# Substitutions in a minibinder against a Caulobacterales zinc/iron-chelating domain-containing protein

The binder covers an exposed β-strand edge, an adjoining hydrophobic patch and nearby charged loops on its target, a zinc/iron-chelating domain-containing protein from Caulobacterales.

Target sequence: MTADKSCGSCGLCCKVLAIEALEKPDGVWCGHFRKGGGCGFYEHRPPACRAFECLWLTSTRLGDEWRPDKAGFVMYSDRDGKRLNVVVDPGKPAAWRREPYYSYIKAMSRRALEGYELVVCVGDRRTVVFPTEEIDLGVLPPDRKLVSGYIERDGALTPFAMVLADAD

Starting binder, 80 residues: MSEGERLGTITLRFNVEADNEKERKAVVKAVREAFRKHIPDPSEETQERVFEQLKEFDQIILDNKEKNKFLKFSMAYIID

Here is the predicted structure of the unmutated complex.
Amino acid sequence: MTADKSCGSCGLCCKVLAIEALEKPDGVWCGHFRKGGGCGFYEHRPPACRAFECLWLTSTRLGDEWRPDKAGFVMYSDRDGKRLNVVVDPGKPAAWRREPYYSYIKAMSRRALEGYELVVCVGDRRTVVFPTEEIDLGVLPPDRKLVSGYIERDGALTPFAMVLADAD
Amino acid sequence: MSEGERLGTITLRFNVEADNEKERKAVVKAVREAFRKHIPDPSEETQERVFEQLKEFDQIILDNKEKNKFLKFSMAYIID
Repeated sequence: MTADKSCGSCGLCCKVLAIEALEKPDGVWCGHFRKGGGCGFYEHRPPACRAFECLWLTSTRLGDEWRPDKAGFVMYSDRDGKRLNVVVDPGKPAAWRREPYYSYIKAMSRRALEGYELVVCVGDRRTVVFPTEEIDLGVLPPDRKLVSGYIERDGALTPFAMVLADAD
Repeated sequence: MSEGERLGTITLRFNVEADNEKERKAVVKAVREAFRKHIPDPSEETQERVFEQLKEFDQIILDNKEKNKFLKFSMAYIID
């Protein structure tokens, strides 16, 4: 059962994701994006752009209201499917907290005990999402690694997430 | 073993990405910080026990470097 979807006029990933080959920083529209028409350079996209498929595009279950330009964020997975990234349009920083998006994102975070990680990015700010809370890690360099999971003591589970610092 | 000693356990279940020694040491530091947040003002005996357990943890990360990045690590402490 294959989703019958195309990007159409959506181009939010052309804004929120960095494109190294074009020296495009995250959060800034790509010079090749055409409002209402999508990528004007589609046939000549760099390898990274050609390889990228957002979760909405590949999903058979997410309806049209989840198209990134309508939802205000792009979702994609990495770490062999173990991490879900929710990359928010910095012009709409609260977009992911609106319904039905917030409830769905919280529901997806329930797999944290099974080793899945859900990270929301608003510009350089990163937040790790758990069913019971969200842990704001603040503004981080793009490649800074995290550790996240649960602490168990006396049968109680407490979420935690921390930025990995350089060792001395 | 002291029969009057009471031991508690704190267990971490967490995602790890550590590609080199520097990152591995950073993970060990993060684990120690998580312990101290949950067991404040530990006895000297508890601190020594945790120190030895953290030495072993470094090897656990190495043994799992190529596989599952979701690890389980338990530390014992003395209940006062």

The binder's first strand pairs with the backbone of target Ser148, Tyr150 and Glu152, while its first helix lies across target Met162 and Leu164. Nothing here is measured: all structures and outcomes are computed. Each trial modifies the best design so far, called the parent sequence.

## 1. Positions 14 and 69

Bearing valine in place of Phe14 and alanine in place of Lys69, the binder is predicted to bind more strongly than the starting sequence. On the first strand, Val14 keeps contact with target Phe160 but gives up Val147. Position 69, on the second strand, only grazes target Arg79 either way. Valine's preference for strands may help, although neither substitution is tested alone. Both are carried forward.

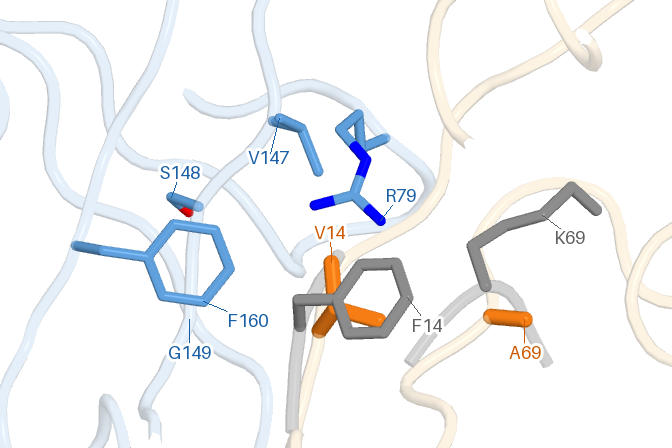
Valine in place of Phe14 and alanine in place of Lys69, with old side chains gray, new ones orange, and target residues, including Arg79, Val147 and Phe160, blue. Only one of the repeated predictions is pictured each time, with dashes for its possible hydrogen bonds; a bond that most other predictions lack is treated as absent in the text.

## 2. Positions 15 and 23

With tryptophan in place of Asn15 and tyrosine in place of Glu23, predicted affinity is lower than the parent's. Trp15 preserves backbone pairing with target Ser148 but loses asparagine's additional hydrogen bonding to it. In the first helix, Tyr23 still touches target Lys145 but cannot form glutamate's salt bridge. The two effects are not separated, and the parent stays.

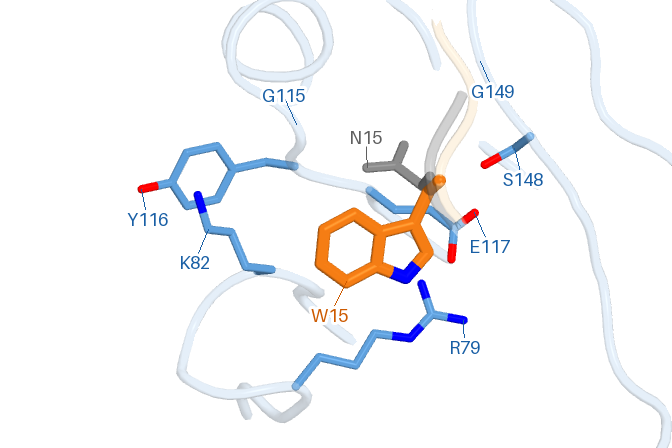
Tryptophan in place of Asn15, with target Arg79, Lys82, Gly115 and Ser148.

## 3. Positions 19 and 70

Against the parent sequence, glutamine in place of Asp19 with serine in place of Phe70 is computed to be far worse, and the pair is dropped. Loop residue 19 trades a salt bridge with target Lys145 for a hydrogen bond. On the second strand, Phe70 covers target Leu113, Glu114 and Gly115, whereas serine reaches only Gly115. Lost ring packing and weaker charge pairing may both contribute.

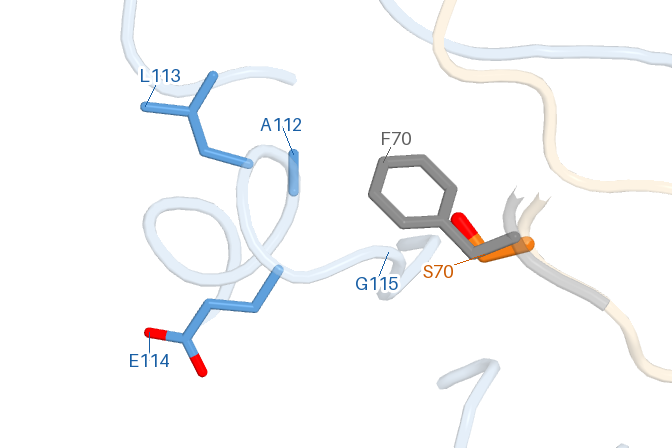
Serine in place of Phe70, with target Leu113, Glu114 and Gly115.

## 4. Position 26

Phenylalanine in place of Ala26 is expected to leave binding about as tight as the parent's. From the first helix, alanine touches target Leu164, and the ring also reaches Val147, Val163 and Ala165. The site appears to have room for bulk without rewarding it, so Ala26 stays.

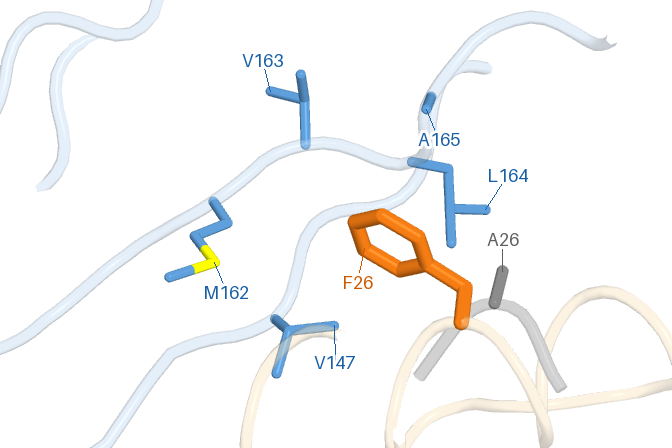
Phenylalanine in place of Ala26, with target Val147, Val163, Leu164 and Ala165.

## 5. Position 42

Carrying leucine in place of Pro42, the binder is predicted to bind better than the parent sequence. This loop proline has no stable target contact, and leucine only brushes target Arg153, so direct packing explains little. Elsewhere, binder Thr9 gains backbone pairing with target Asp154 and binder Ala34 meets target Met162, while binder Tyr77 loses its hydrogen bond to Arg153. Removing proline's constraint may let the binder settle differently. Leu42 joins the parent sequence.

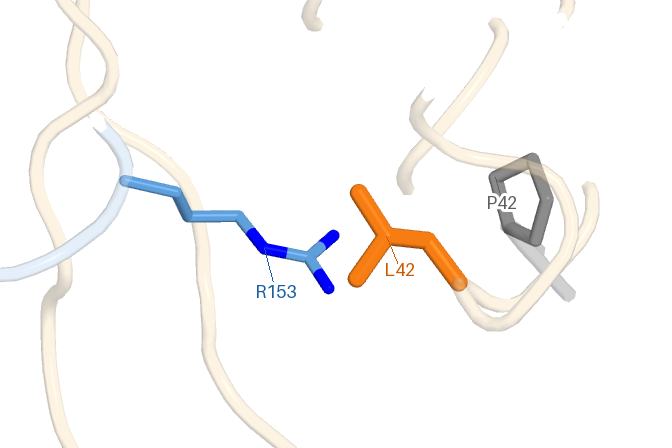
Leucine in place of Pro42 near target Arg153, with the old binder superimposed on the new pose.

## 6. Positions 15 and 22

Glutamine in place of Asn15, with glutamate in place of Lys22, makes little predicted difference to complex formation. Gln15 keeps the strand pairing and shifts its side-chain hydrogen bonding from target Ser148 to the backbone of Tyr116 and Glu117, plausibly an even exchange. Helix residue 22 touches target Ala167 with either charge. Neither substitution is kept.

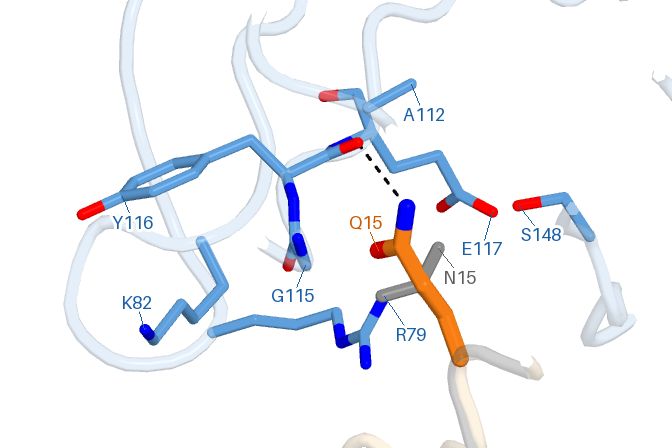
Glutamine in place of Asn15, with target Tyr116, Glu117 and Ser148.

## 7. Position 37

Bearing asparagine in place of Lys37, the binder has essentially unchanged predicted binding strength. This helix lysine only skims target Met162, and asparagine makes no persistent contact, so there seems little to lose. Lys37 remains.

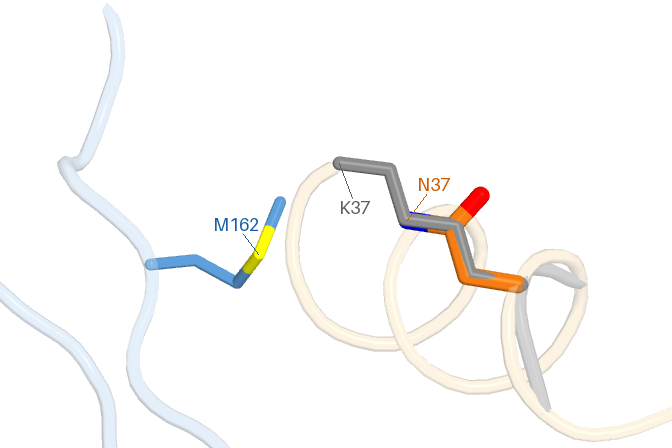
Asparagine in place of Lys37, with target Met162.

## 8. Positions 13 and 33

With tyrosine in place of Arg13 and lysine in place of Glu33, modelled affinity is similar to the parent's. Tyr13 retains backbone pairing with target Tyr150 and replaces the salt bridge to Glu152 with a hydrogen bond. Its added packing against target Leu113, Tyr150 and Glu152 may compensate. Helix residue 33 rests on target Met162 either way, and the parent stands.

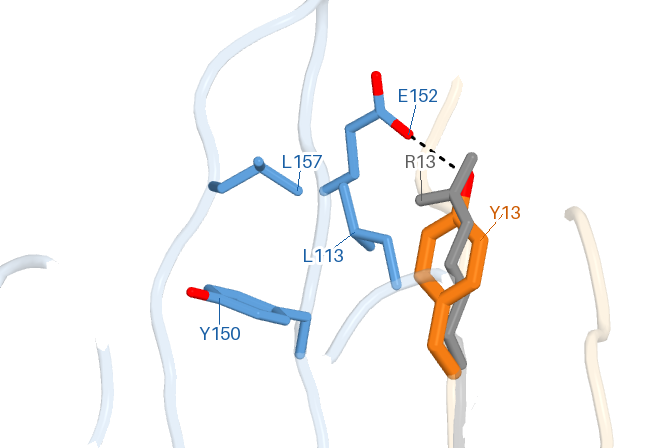
Tyrosine in place of Arg13, with target Leu113, Tyr150 and Glu152.

## 9. Positions 15 and 17

Relative to the parent sequence, histidine in place of Asn15 with proline in place of Glu17 is computed to be worse. His15 loses the side-chain hydrogen bond to target Ser148. Pro17 gives up a salt bridge with target Arg83 and packing against Arg79 and Lys145, though its backbone hydrogen-bonds to Lys145. Proline generally suits strands poorly, but either substitution could be responsible, and both are dropped.

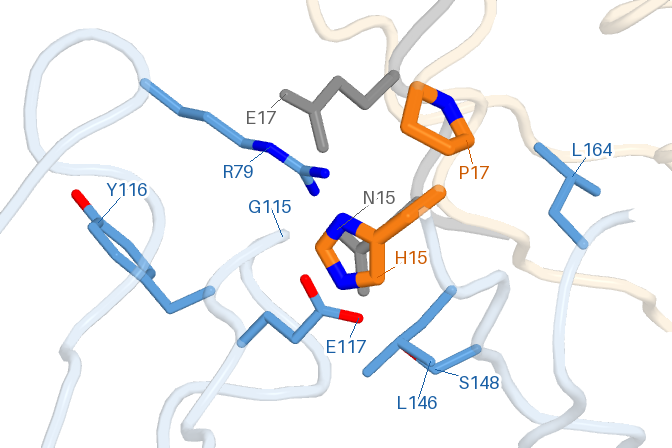
Histidine in place of Asn15 and proline in place of Glu17, with target Arg79, Glu117 and Ser148.

## 10. Positions 17 and 38

Glutamine in place of Glu17 and asparagine in place of His38 are expected to leave binding about as tight as before. Gln17 loses the salt bridge to target Arg83 but still lies against Arg79 and Lys145, suggesting that its charge is dispensable. In the helix, Asn38 keeps contact with target Ile151 and exchanges packing on Arg153 for a backbone hydrogen bond. The parent is retained.

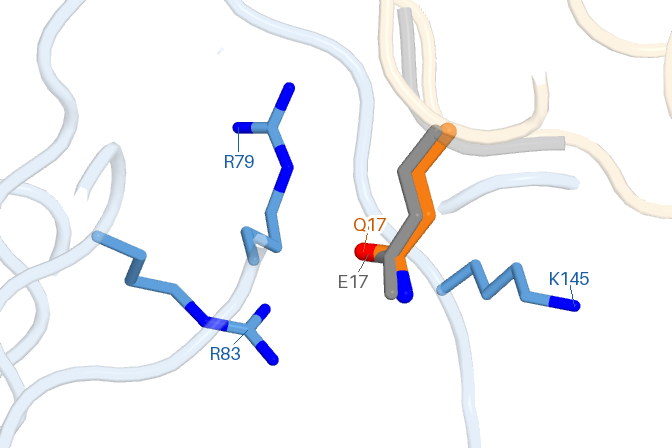
Glutamine in place of Glu17, with target Arg79, Arg83 and Lys145.

## 11. Position 68

Carrying aspartate in place of Asn68, the binder is predicted to bind worse than the parent sequence. This second-strand asparagine touches target Arg79 and hydrogen-bonds to Asp80. Aspartate loses these contacts and forms a salt bridge with target Lys82 instead. Its side chain cannot donate a hydrogen bond and may be repelled by Asp80, so the new ion pair seems a poor trade. Asn68 stays.

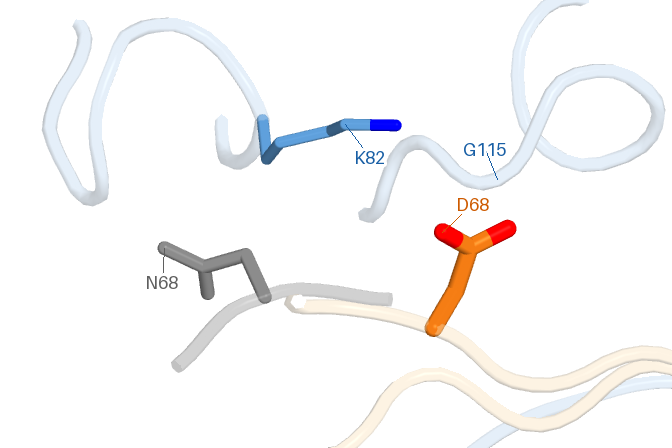
Aspartate in place of Asn68 near target Lys82 and Gly115, with the old binder superimposed on the new pose.

## 12. Position 23

Proline in place of Glu23 has little predicted consequence for complex formation and is not adopted. Target Lys145 loses its salt bridges to binder Glu23 and Asp19 but pairs with binder Glu17, which may compensate. This tolerance suggests that losing the Glu23 salt bridge does not by itself explain trial 2.

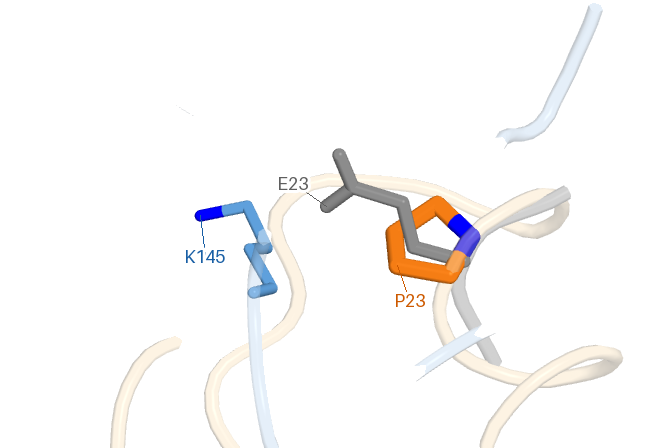
Proline in place of Glu23, with target Lys145.

## 13. Position 41

Bearing tyrosine in place of Asp41, the binder is modelled to bind about as strongly as the parent. The loop aspartate's salt bridge with target Arg153 gives way to a hydrogen bond and packing against the same arginine, apparently of similar value. Asp41 remains.

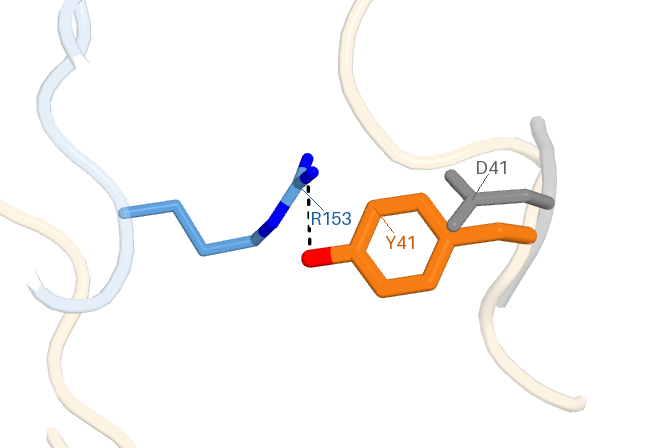
Tyrosine in place of Asp41, with target Arg153.

## 14. Position 35

With tyrosine in place of Phe35, predicted affinity is close to the parent's. Either ring at this helix position makes only glancing contact with target Ile151, and the added hydroxyl finds no target partner. Phe35 is kept.

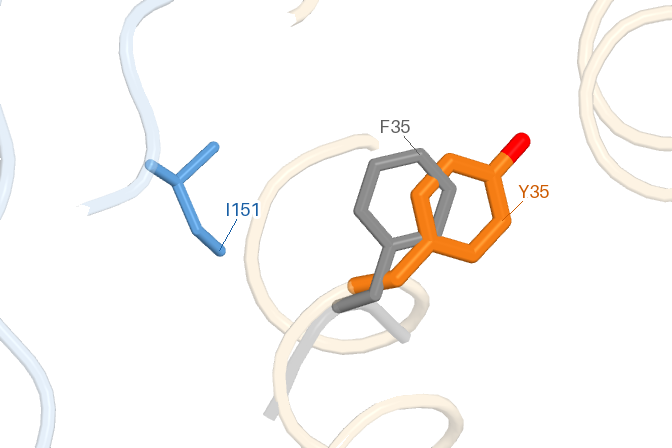
Tyrosine in place of Phe35, with target Ile151.

## 15. Positions 18 and 70

Compared with the parent sequence, glutamine in place of Ala18 with tyrosine in place of Phe70 is computed to be roughly equivalent. Loop residue 18 stays at the fringe of target Lys145. Tyr70 preserves the packing on target Leu113, Glu114 and Gly115 and adds a hydrogen bond to the Leu113 backbone. Alongside trial 3, this suggests that the ring is what matters. Neither substitution is adopted.

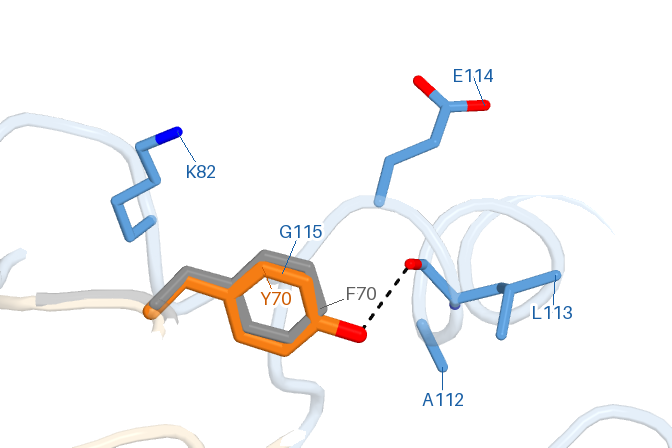
Tyrosine in place of Phe70, with target Leu113, Glu114 and Gly115.

## 16. Position 22

Glycine in place of Lys22 is expected to leave binding about as tight as the parent's. Contact with target Ala167 becomes marginal. Since glutamate is also tolerated here, this side chain appears to contribute little. Lys22 stays.

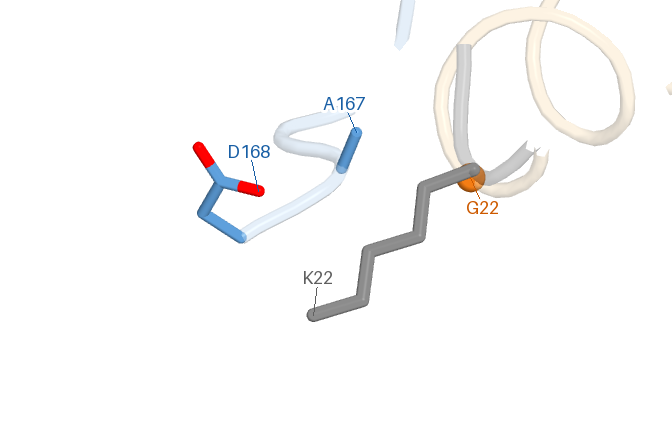
Glycine in place of Lys22, with target Ala167 and Asp168.

## The resulting design and what the target favors

The best design is that of trial 5, which carries Val14, Leu42 and Ala69. It is predicted to bind far better than the start, with a confidently modelled interface.

Final sequence: MSEGERLGTITLRVNVEADNEKERKAVVKAVREAFRKHIPDLSEETQERVFEQLKEFDQIILDNKEKNAFLKFSMAYIID

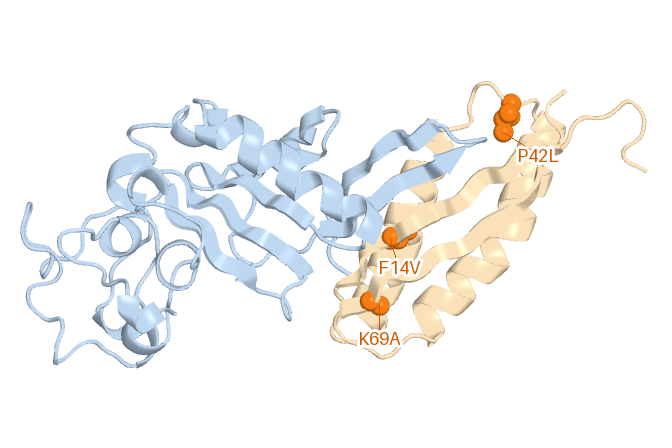
The whole final complex, with the target pale blue, the binder pale orange and side chains that differ from the start as orange spheres.

The predictions favor a first strand whose positions 9, 11, 13 and 15 pair with the backbone of target Asp154, Glu152, Tyr150 and Ser148. Beside it, small hydrophobic side chains at binder positions 26, 27, 30 and 34 cover target Phe160, Met162 and Leu164, with room for a ring at 26. Leucine is favored over proline at binder position 42, and Val14 and Ala69 are favored as a pair.

The predictions also favor a neutral amide at binder position 68 and, judging from paired substitutions, an amide at 15 and an aromatic ring at 70. The salt bridges from binder positions 13, 17, 23 and 41 appear replaceable. The changes to avoid are aspartate at 68 and three combinations: Trp15 with Tyr23, His15 with Pro17 and, above all, Gln19 with Ser70.